An arginine, the lone positive charge in a site that otherwise offers glutamates, glutamines and nonpolar groups, sits on a helix of the target, an ArsR family transcriptional regulator from Betaproteobacteria. The site also takes in a short strand near the N-terminus and a loop carrying aromatic side chains.

The target sequence, which may be one domain of the protein, is: MSTSCCDPQAPIEVPALSEEQIALMCKALGHPARLRLFKHLAQFGQCYFGSLADILPLAPSTISKHVTILREAGLISGASDEQRMCYCVERERFALLQLALGGI

The starting binder, a nanobody, is: QVKLQESGGGLVQPGGSLRLSCASSVPVSSIYRMGWYRQAPGKQRELVAGIYDSGSTKYADSVKGRFTISRDDAKNTVFLQMNSLTTEDTAVYYCNALLRRGNRVGSYWGQGTQVTVSS

A model of the two together, with the target as the first chain:
């Protein structure tokens, strides 16, 4: 397995989210298809390697657009190794979003 | 330094039970979320059960009704009671903690404990 896909064995601390980042994340999750995709990916402790078409009954180009929106919001990441693509939830950033929203 | 230590794994026959423990070097009551994940050979590491600081719990569909996550704040320990085990439950089980430190969140993993279900 390539080390380019997430390896969460080392401790990771992530900084607080700005209000702009929080708003972008909320906007990215504010679509039923993206919420479904995110919920599915969130069940994995490392990267997801399965087909996204199994999650979303949509054309590949449409799925790619949804993935891009989630990635640009900082909610998911992809592999940096061009040998394979995998999708990882930014679990620490999502926890920061949950905490920020809970404090309103 | 946050450290998590899993224990309680082992070999058990189908239908049997095991109780996994995750001892934390920090108060478990201060941890936003504790979770158990598992990884079978050739499979992705997947969530098994989680417990939030609120006391709310979450379970994967495959273990619901058979597994119970709980915590003991006095012992700084989170438990996973696993009943009615099948060979499909064979995996390395990992404890994960999401800890709030001021305005930051940190993620910490244990080293894992092997659970083997075989006749």
């Amino acid at each position: 397995m390539s080390t380019s896909c997430c390896d969460p064995q080392a401790p990771i601390e992530v900084p607080a989210l700005s209000e702009e980042q929080i708003a972008l994340m909320c906007k990215a999750l504010g679509h039923p298809a993206r919420l479904r995709l995110f919920k599915h990916l969130a069940q994995f402790g490392q990267c997801y390697f399965g087909s996204l078409a199994d999650i979303l009954p949509l054309a590949p180009s449409t799925i790619s657009k949804h993935v891009t929106i989630l990635r640009e919001a900082g909610l998911i990441s992809g592999a940096s190794d061009e040998q394979r693509m995998c999708y990882c939830v930014e679990r620490e950033r999502f926890a920061l979003l949950q905490l920020a929203l809970g404090g309103i | 330094q946050v450290k998590l230590q899993e224990s309680g794994g082992g070999l058990v026959q189908p239908g049997g039970s095991l109780r996994l423990s995750c001892a934390s070097s920090v108060p478990v009551s201060s941890i936003y979320r504790m979770g158990w994940y598992r990884q079978a050979p050739g499979k992705q590491r997947e969530l098994v059960a989680g417990i939030y600081d609120s006391g709310s719990t979450k379970y994967a569909d495959s273990v619901k009704g058979r597994f119970t996550i709980s915590r003991d704040d006095a012992k700084n320990t989170v438990f996973l009671q696993m009943n009615s085990l099948t060979t499909e439950d064979t995996a390395v089980y990992y404890c994960n903690a999401l800890l709030r430190r001021g305005n930051r969140v940190g993620s910490y993993w244990g080293q894992g404990t092997q659970v083997t279900v075989s006749s």

Residues are numbered sequentially along each chain, not by an antibody scheme. All structures and binding effects here are computed, and experiments might show otherwise.

At the start, the binder's CDR3 runs along the target's Ile12 to Ala16 and touches the helix bearing Arg91 to Leu99. CDR1 meets the same helix, and the framework rests on the target's Gln43 to Phe49. Each round alters the working design, the best one so far, and is judged against it.

Problem: In round 1, the binder's Asn103, in CDR3, rests against the target's Ala16. Is N103D predicted to be good or bad for binding?

Solution: Good, and the mutation is carried forward. Aspartate has nearly the same shape and still touches Ala16. It finds no charged partner on the target, so the contacts leave the gain unexplained.

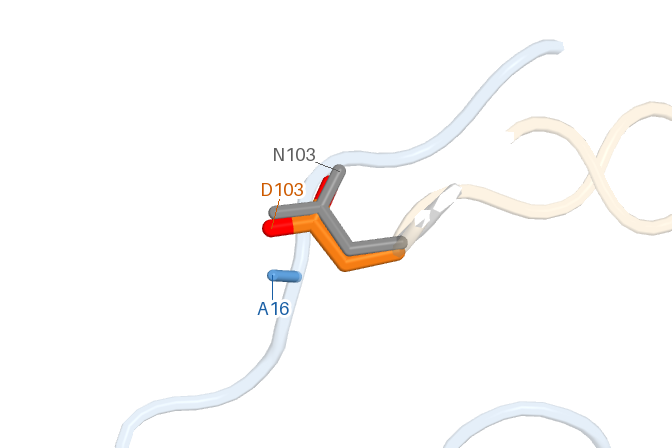
N103D beside the target's Ala16, with the old side chain in gray, the new one in orange and target residues in blue. Only one of the repeated predictions is pictured each time, with dashes for its possible hydrogen bonds; some don't hold up in repeat predictions, and the text doesn't count them.

Problem: The binder's Tyr32, in CDR1, lies against the target's Ala95, Gln98 and Leu99 and hydrogen-bonds to Gln98. May I ask whether Y32M, in round 2, is bad news for binding?

Solution: Yes, the prediction is bad news, and tyrosine stays. Methionine reaches only Leu99, and the binder's Leu47 stops packing against the target's Gln43. A flexible chain probably covers this helix surface less well than a flat ring.

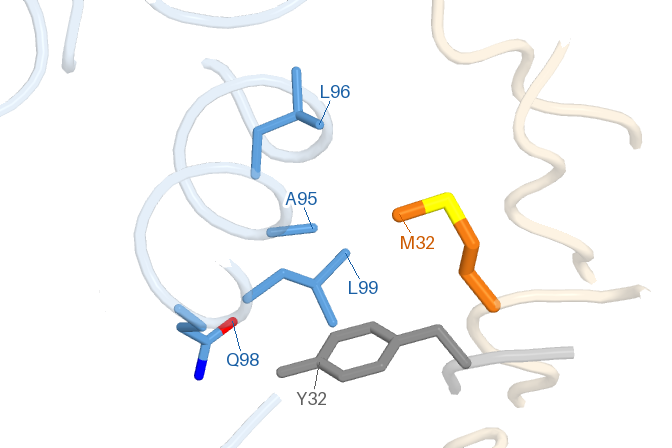
Y32M with the target's Ala95, Leu96, Gln98 and Leu99.

Problem: Round 3 returns to the binder's Asp103, beside the target's Ala16. How would you describe the impact of D103V on binding?

Solution: Strongly negative, by prediction, so aspartate remains. The variant has no reliable pose. Valine might seem a natural neighbour for alanine, but its greasy, branched side chain may suit this turn of CDR3 poorly.

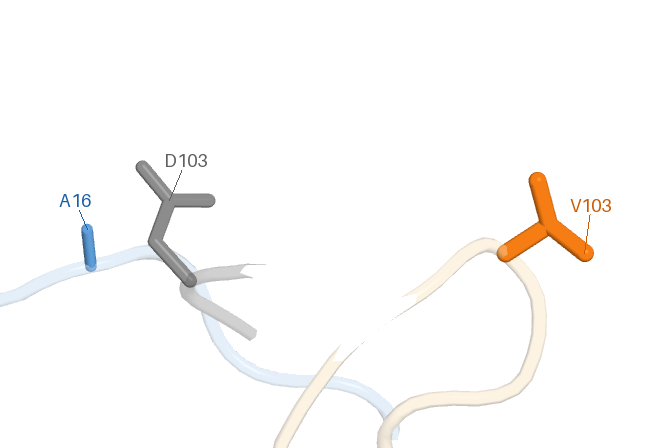
D103V near the target's Ala16, with the variant laid onto the earlier design's pose.

Problem: The binder's Arg104, in CDR3, leans on the target's Val14 and Pro15. How does R104L, in round 4, affect the bound state?

Solution: The modelled bound state is greatly destabilised, and the mutation is dropped. No convincing complex emerges. Leucine keeps some nonpolar bulk but gives up arginine's reach and charge, which may matter near the target's Glu13.

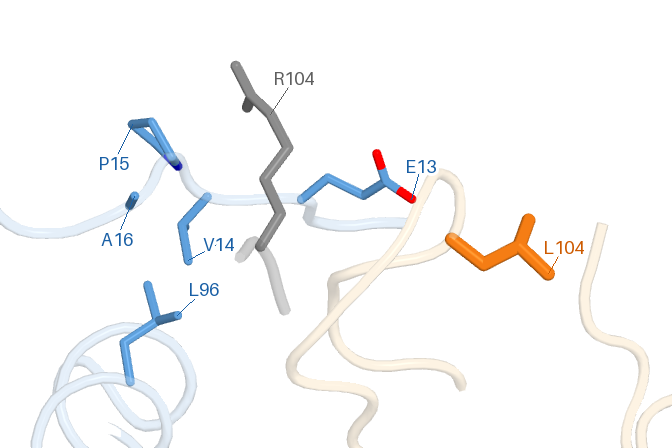
R104L laid onto the earlier design's pose, with the target's Glu13 to Ala16 and Leu96.

Problem: The binder's Gly106, in CDR3, only grazes the target's Ile12 and Glu13. In your view, is G106R, in round 5, a gain or a loss for binding?

Solution: Seemingly a loss, going by the prediction, so glycine stays. Arginine lies against both residues but makes no salt bridge with Glu13. Its bulk may be awkward where the two backbones run close together.

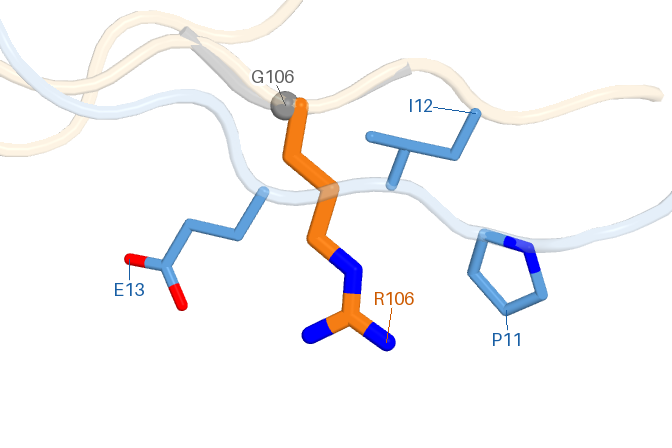
G106R with the target's Pro11, Ile12 and Glu13.

Problem: Round 6 pairs Y52R with R104I. The binder's Tyr52, in CDR2, just brushes the target's Gln98, while Arg104 rests on Val14 and Pro15. Good or bad for predicted binding?

Solution: Bad, and neither is kept. Arg52 finds no lasting partner, and Ile104 touches the target's Glu13 instead. The framework also loosens, with Gln44 leaving the target's Tyr48 and Leu47 losing its packing and backbone bond to the target's Gln43. Either mutation could be responsible.

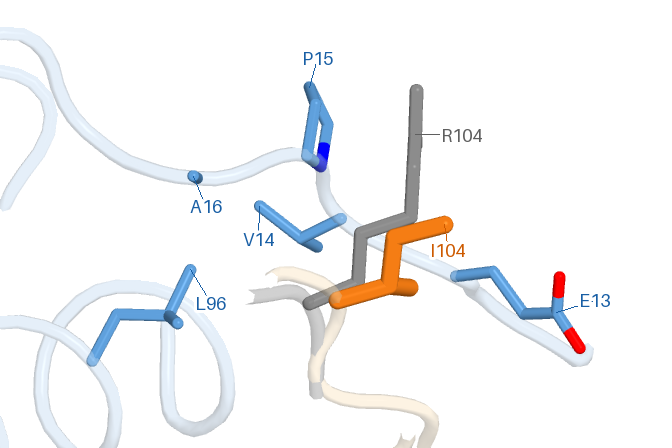
R104I with the target's Glu13 to Ala16 and Leu96.

Problem: The binder's Val105, in CDR3, makes a backbone hydrogen bond with the target's Val14 and sits against Glu92, Ala95 and Leu96. Is V105M, in round 7, bad news for binding?

Solution: No, it is predicted to be good news, and it joins the working design. Methionine keeps all those contacts, and the binder's Arg45 now also packs against the target's Gly45. A longer, unbranched side chain probably fits the space between strand and helix more snugly.

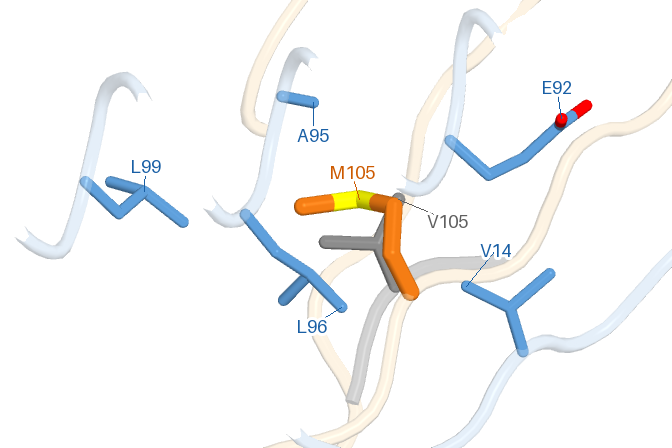
V105M among the target's Val14, Glu92, Ala95, Leu96 and Leu99.

Problem: Round 8 combines G106T and S107A in CDR3. Gly106 skims the target's Ile12, Glu13 and Glu92. Ser107 has a backbone bond to Ile12, hydrogen-bonds to Arg91 and Glu92, and rests on Glu92. What impact would you expect on binding?

Solution: Very negative, most likely, and both are discarded. The binder adopts a different pose, with Thr106 hardly reaching Glu13 and Ala107 merely resting on Ile12. Losing the serine hydroxyl is a plausible cause, but so is adding a branched residue beside it.

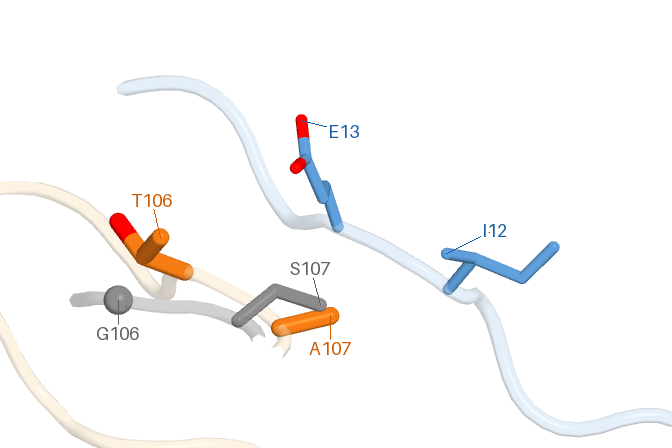
S107A and G106T near the target's Ile12 and Glu13, with the old binder laid onto the new pose.

Problem: The binder's Met105 bonds through its backbone to the target's Val14 and nestles against Glu92, Ala95 and Leu96. How would you characterise the impact of M105L, in round 9, on the bound state?

Solution: It is severely destabilised in the model, so methionine stays. No dependable pose is found. Leucine is similarly nonpolar, which suggests that shape matters here: its fork lies farther out than valine's, and it cannot bend as methionine can.

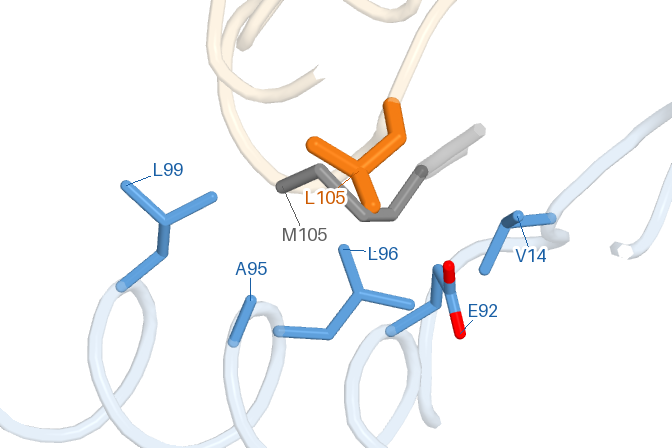
M105L with the target's Val14, Glu92, Ala95, Leu96 and Leu99.

Problem: Round 10 tries Y32F with G106S. The binder's Tyr32 touches the target's Ala95 and Leu99 and hydrogen-bonds to Gln98, while Gly106 grazes Ile12, Glu13 and Glu92. Gain or loss?

Solution: Seemingly a wash for predicted binding, and the working design stands. The pose changes, with Phe32 against Glu92 and Ala95 and Ser106 hydrogen-bonded to Glu13. The two mutations could each be harmless, or could offset one another.

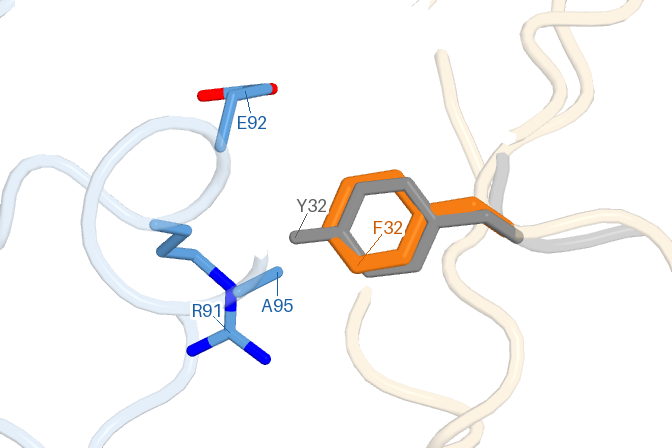
Y32F near the target's Arg91, Glu92 and Ala95, with the old binder laid onto the new pose.

Problem: Round 11 introduces R104K and M105K. The binder's Arg104 now lies along the target's Glu13, Val14 and Pro15, with a salt bridge to Glu13. Met105 bonds to Val14 and contacts Glu92, Ala95 and Leu96. Good or bad for binding?

Solution: Very bad, the model suggests, and neither is retained. The complex has no trustworthy pose. Placing a charge against Ala95 and Leu96 could be costly, though the effect of replacing Arg104 cannot be separated out.

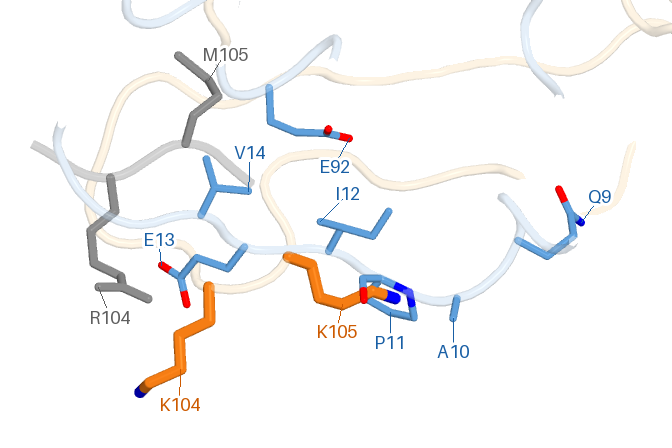
M105K and R104K laid onto the earlier design's pose, with the target's Gln9 to Val14 and Glu92.

Problem: The binder's Tyr32 still covers the target's Ala95 and Leu99 and bonds to Gln98. Might Y32N, in round 12, be bad news for binding?

Solution: Yes, very bad news by prediction, and tyrosine is kept. The variant settles into no clear pose. Asparagine can form hydrogen bonds, but is probably too short and polar to cover the alanine and leucine.

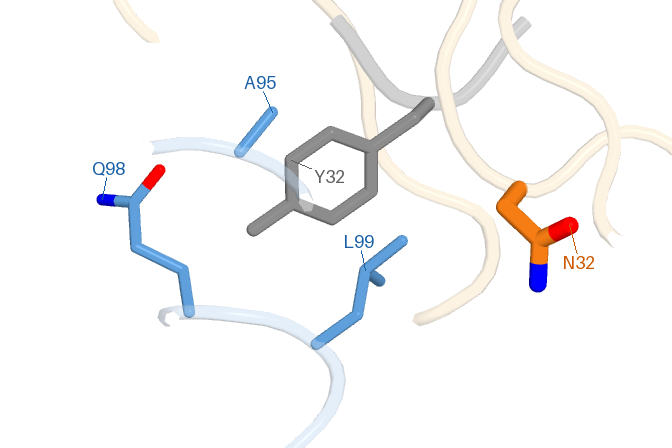
Y32N with the target's Ala95, Gln98 and Leu99.

Problem: Round 13 makes N96L and R104M, both in CDR3. Asn96 hydrogen-bonds to the target's Arg91, and Arg104 lies along Glu13 to Pro15, salt-bridged to Glu13. How would you describe the impact on binding?

Solution: Strongly negative, most likely, as the model finds no credible pose, and both are set aside. Each mutation takes a polar partner away from a charged target residue, so either might account for the loss.

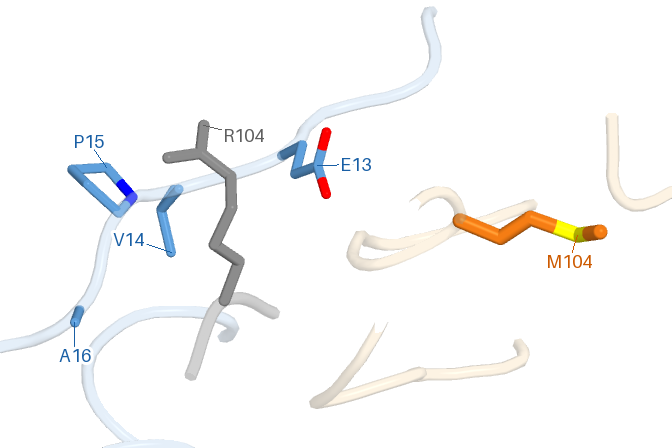
R104M laid onto the earlier design's pose, with the target's Glu13 to Ala16.

Problem: Round 14 joins R33E to G106S. The binder's Arg33, in CDR1, began near the target's Arg91 but now has no steady contact, and Gly106 skims Ile12, Glu13 and Glu92. What happens to the bound state?

Solution: It is predicted to be stabilised, and both mutations are carried forward. Ser106 rests against Glu13, while Glu33 has no lasting partner. In the framework, Tyr37 gains contact with the target's Arg91, and Arg45 stops packing on the target's Gly45. Reversing a charge near Arg91 may ease repulsion, and serine may add a little fit, but neither is tested alone.

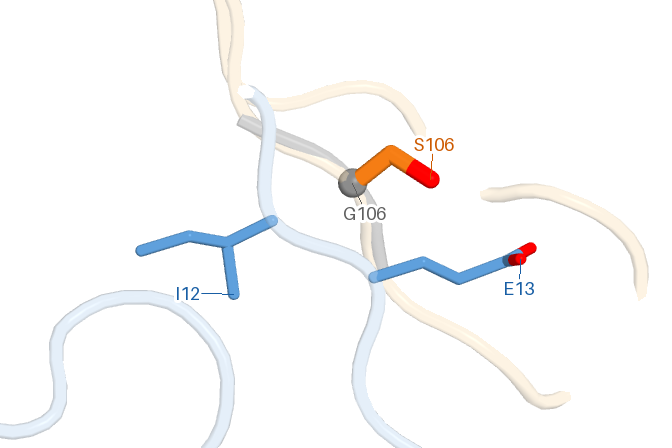
G106S with the target's Ile12 and Glu13.

Problem: In the updated working design, Tyr32 keeps its contacts with the target's Ala95 and Leu99 and its bond to Gln98. Is Y32F alone, in round 15, a gain or a loss?

Solution: Seemingly neither, with predicted binding about level, so tyrosine remains. Phenylalanine lies against Ala95, Gln98 and Leu99 without the hydrogen bond. The ring therefore appears to matter more than the hydroxyl.

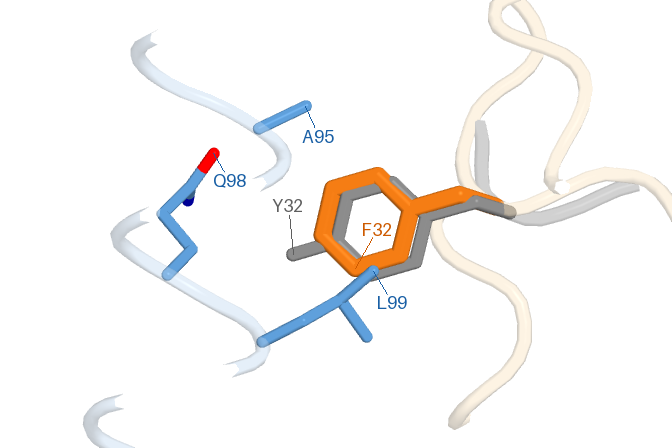
Y32F with the target's Ala95, Gln98 and Leu99.

Problem: Round 16 tries Y32M in this newer background, replacing the same ring on the target's Ala95 and Leu99 and its bond to Gln98. Good or bad for binding?

Solution: Bad, according to the model, and it is not kept. Methionine reaches Ala95, Gln98 and Leu99 this time, but the binder's Tyr37 loses contact with the target's Arg91. Phenylalanine touches the same three residues at no evident cost, which again points to the value of a rigid, flat surface.

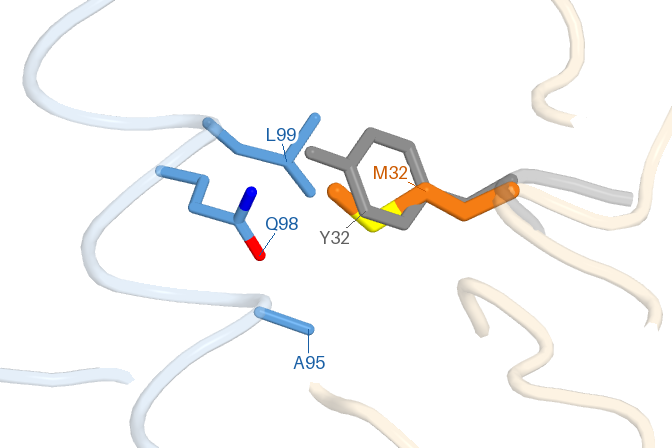
Y32M with the target's Ala95, Gln98 and Leu99.

Problem: Round 17 revisits the binder's Met105, still bonded to the target's Val14 and set against Glu92, Ala95 and Leu96. With serine now next door, is M105L bad news for binding?

Solution: Yes, the predicted loss is large, and methionine stays. Leucine keeps the same contacts, and the binder's Tyr108 gains one with the target's Pro11. However, the binder's Glu46, Ser106 and Trp109 come away from the target's Phe44, Glu13 and Gly45, respectively. A poorly fitting fork may shift the binder enough to disturb distant contacts.

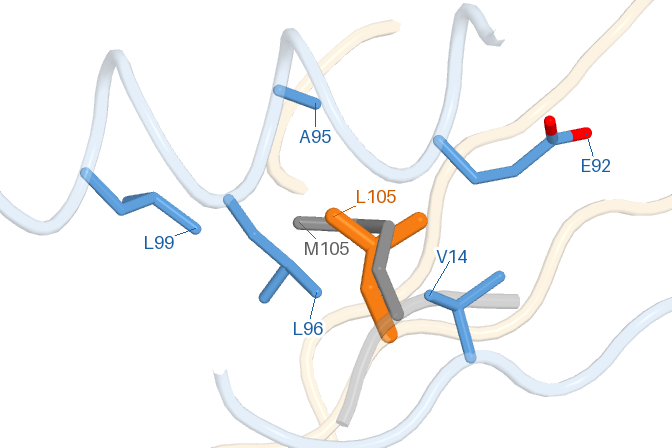
M105L among the target's Val14, Glu92, Ala95, Leu96 and Leu99.

Problem: Round 18 couples Y32F with S107D. The binder's Tyr32 touches the target's Ala95 and Leu99 and bonds to Gln98. Ser107 has a backbone bond to Ile12, and both touches and hydrogen-bonds to Glu92. What is the expected impact on binding?

Solution: Negative, most likely, and neither is adopted. Phe32 sits as in round 15, where it makes little difference, so suspicion falls on S107D. Aspartate forms a salt bridge with Arg91, but loses both of serine's hydrogen bonds and presses its charge against Glu92, probably outweighing the bridge. The binder's Leu98 gains contact with Glu92, while Tyr37 leaves Arg91.

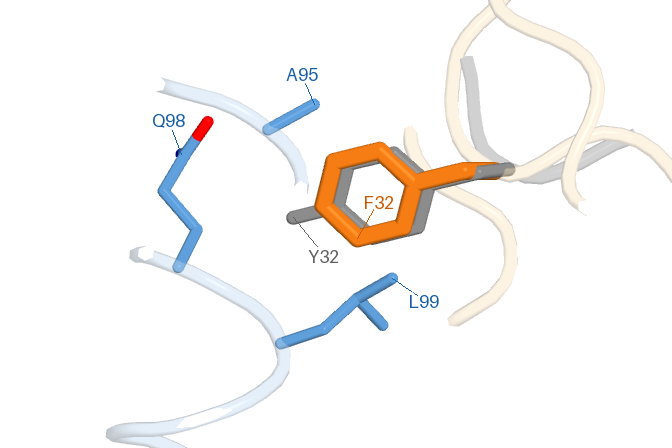
Y32F beside the target's Ala95, Gln98 and Leu99.

Problem: The binder's Asp103 rests on the target's Ala16. How would you characterise the impact of D103R, in round 19, on the bound state?

Solution: The modelled bound state is essentially unaltered, and aspartate stays. Arginine also touches Ala16. Since opposite charges fare alike, negative charge as such is unlikely to explain the gain in round 1.

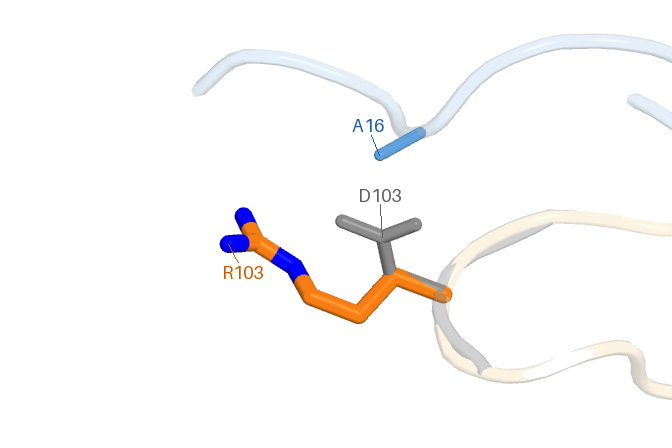
D103R beside the target's Ala16.

The best design is the one from round 14, which carries R33E, N103D, V105M and G106S and is predicted to bind far better than the starting nanobody.

Its sequence is: QVKLQESGGGLVQPGGSLRLSCASSVPVSSIYEMGWYRQAPGKQRELVAGIYDSGSTKYADSVKGRFTISRDDAKNTVFLQMNSLTTEDTAVYYCNALLRRGDRMSSYWGQGTQVTVSS

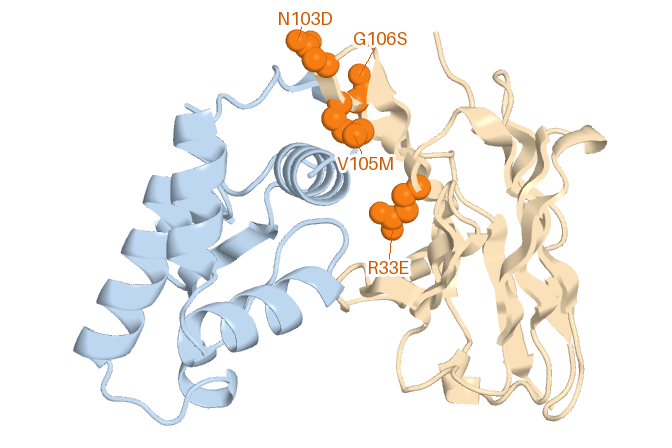
The final complex, with the target in pale blue, the binder in pale orange and side chains that differ from the start as orange spheres.

The predictions favor a binder whose CDR3 pairs with the target's strand, through backbone bonds from position 105 to Val14 and from 107 to Ile12. At 105 they favor methionine against Glu92, Ala95 and Leu96, with valine second and leucine far behind. They support keeping Arg104 along Glu13 and Pro15, a small glycine or serine at 106, and a serine at 107 that can hydrogen-bond to Glu92. Position 103 accepts either charge.

On the target's helix, the predictions favor an aromatic ring at binder position 32 over Ala95 and Leu99, with the hydroxyl optional. The best design meets the target's Arg91 with hydrogen bonds from Tyr37 and Asn96 and has glutamate in place of Arg33, though none of these is tested in isolation. Its framework residues Gln44 to Leu47 hold the target's Gln43 to Phe49 loop.

The choices to avoid, on these predictions, are methionine or asparagine at 32, valine at 103, leucine at 104 or 105, arginine at 106, and probably an acidic side chain at 107, next to the target's Glu92.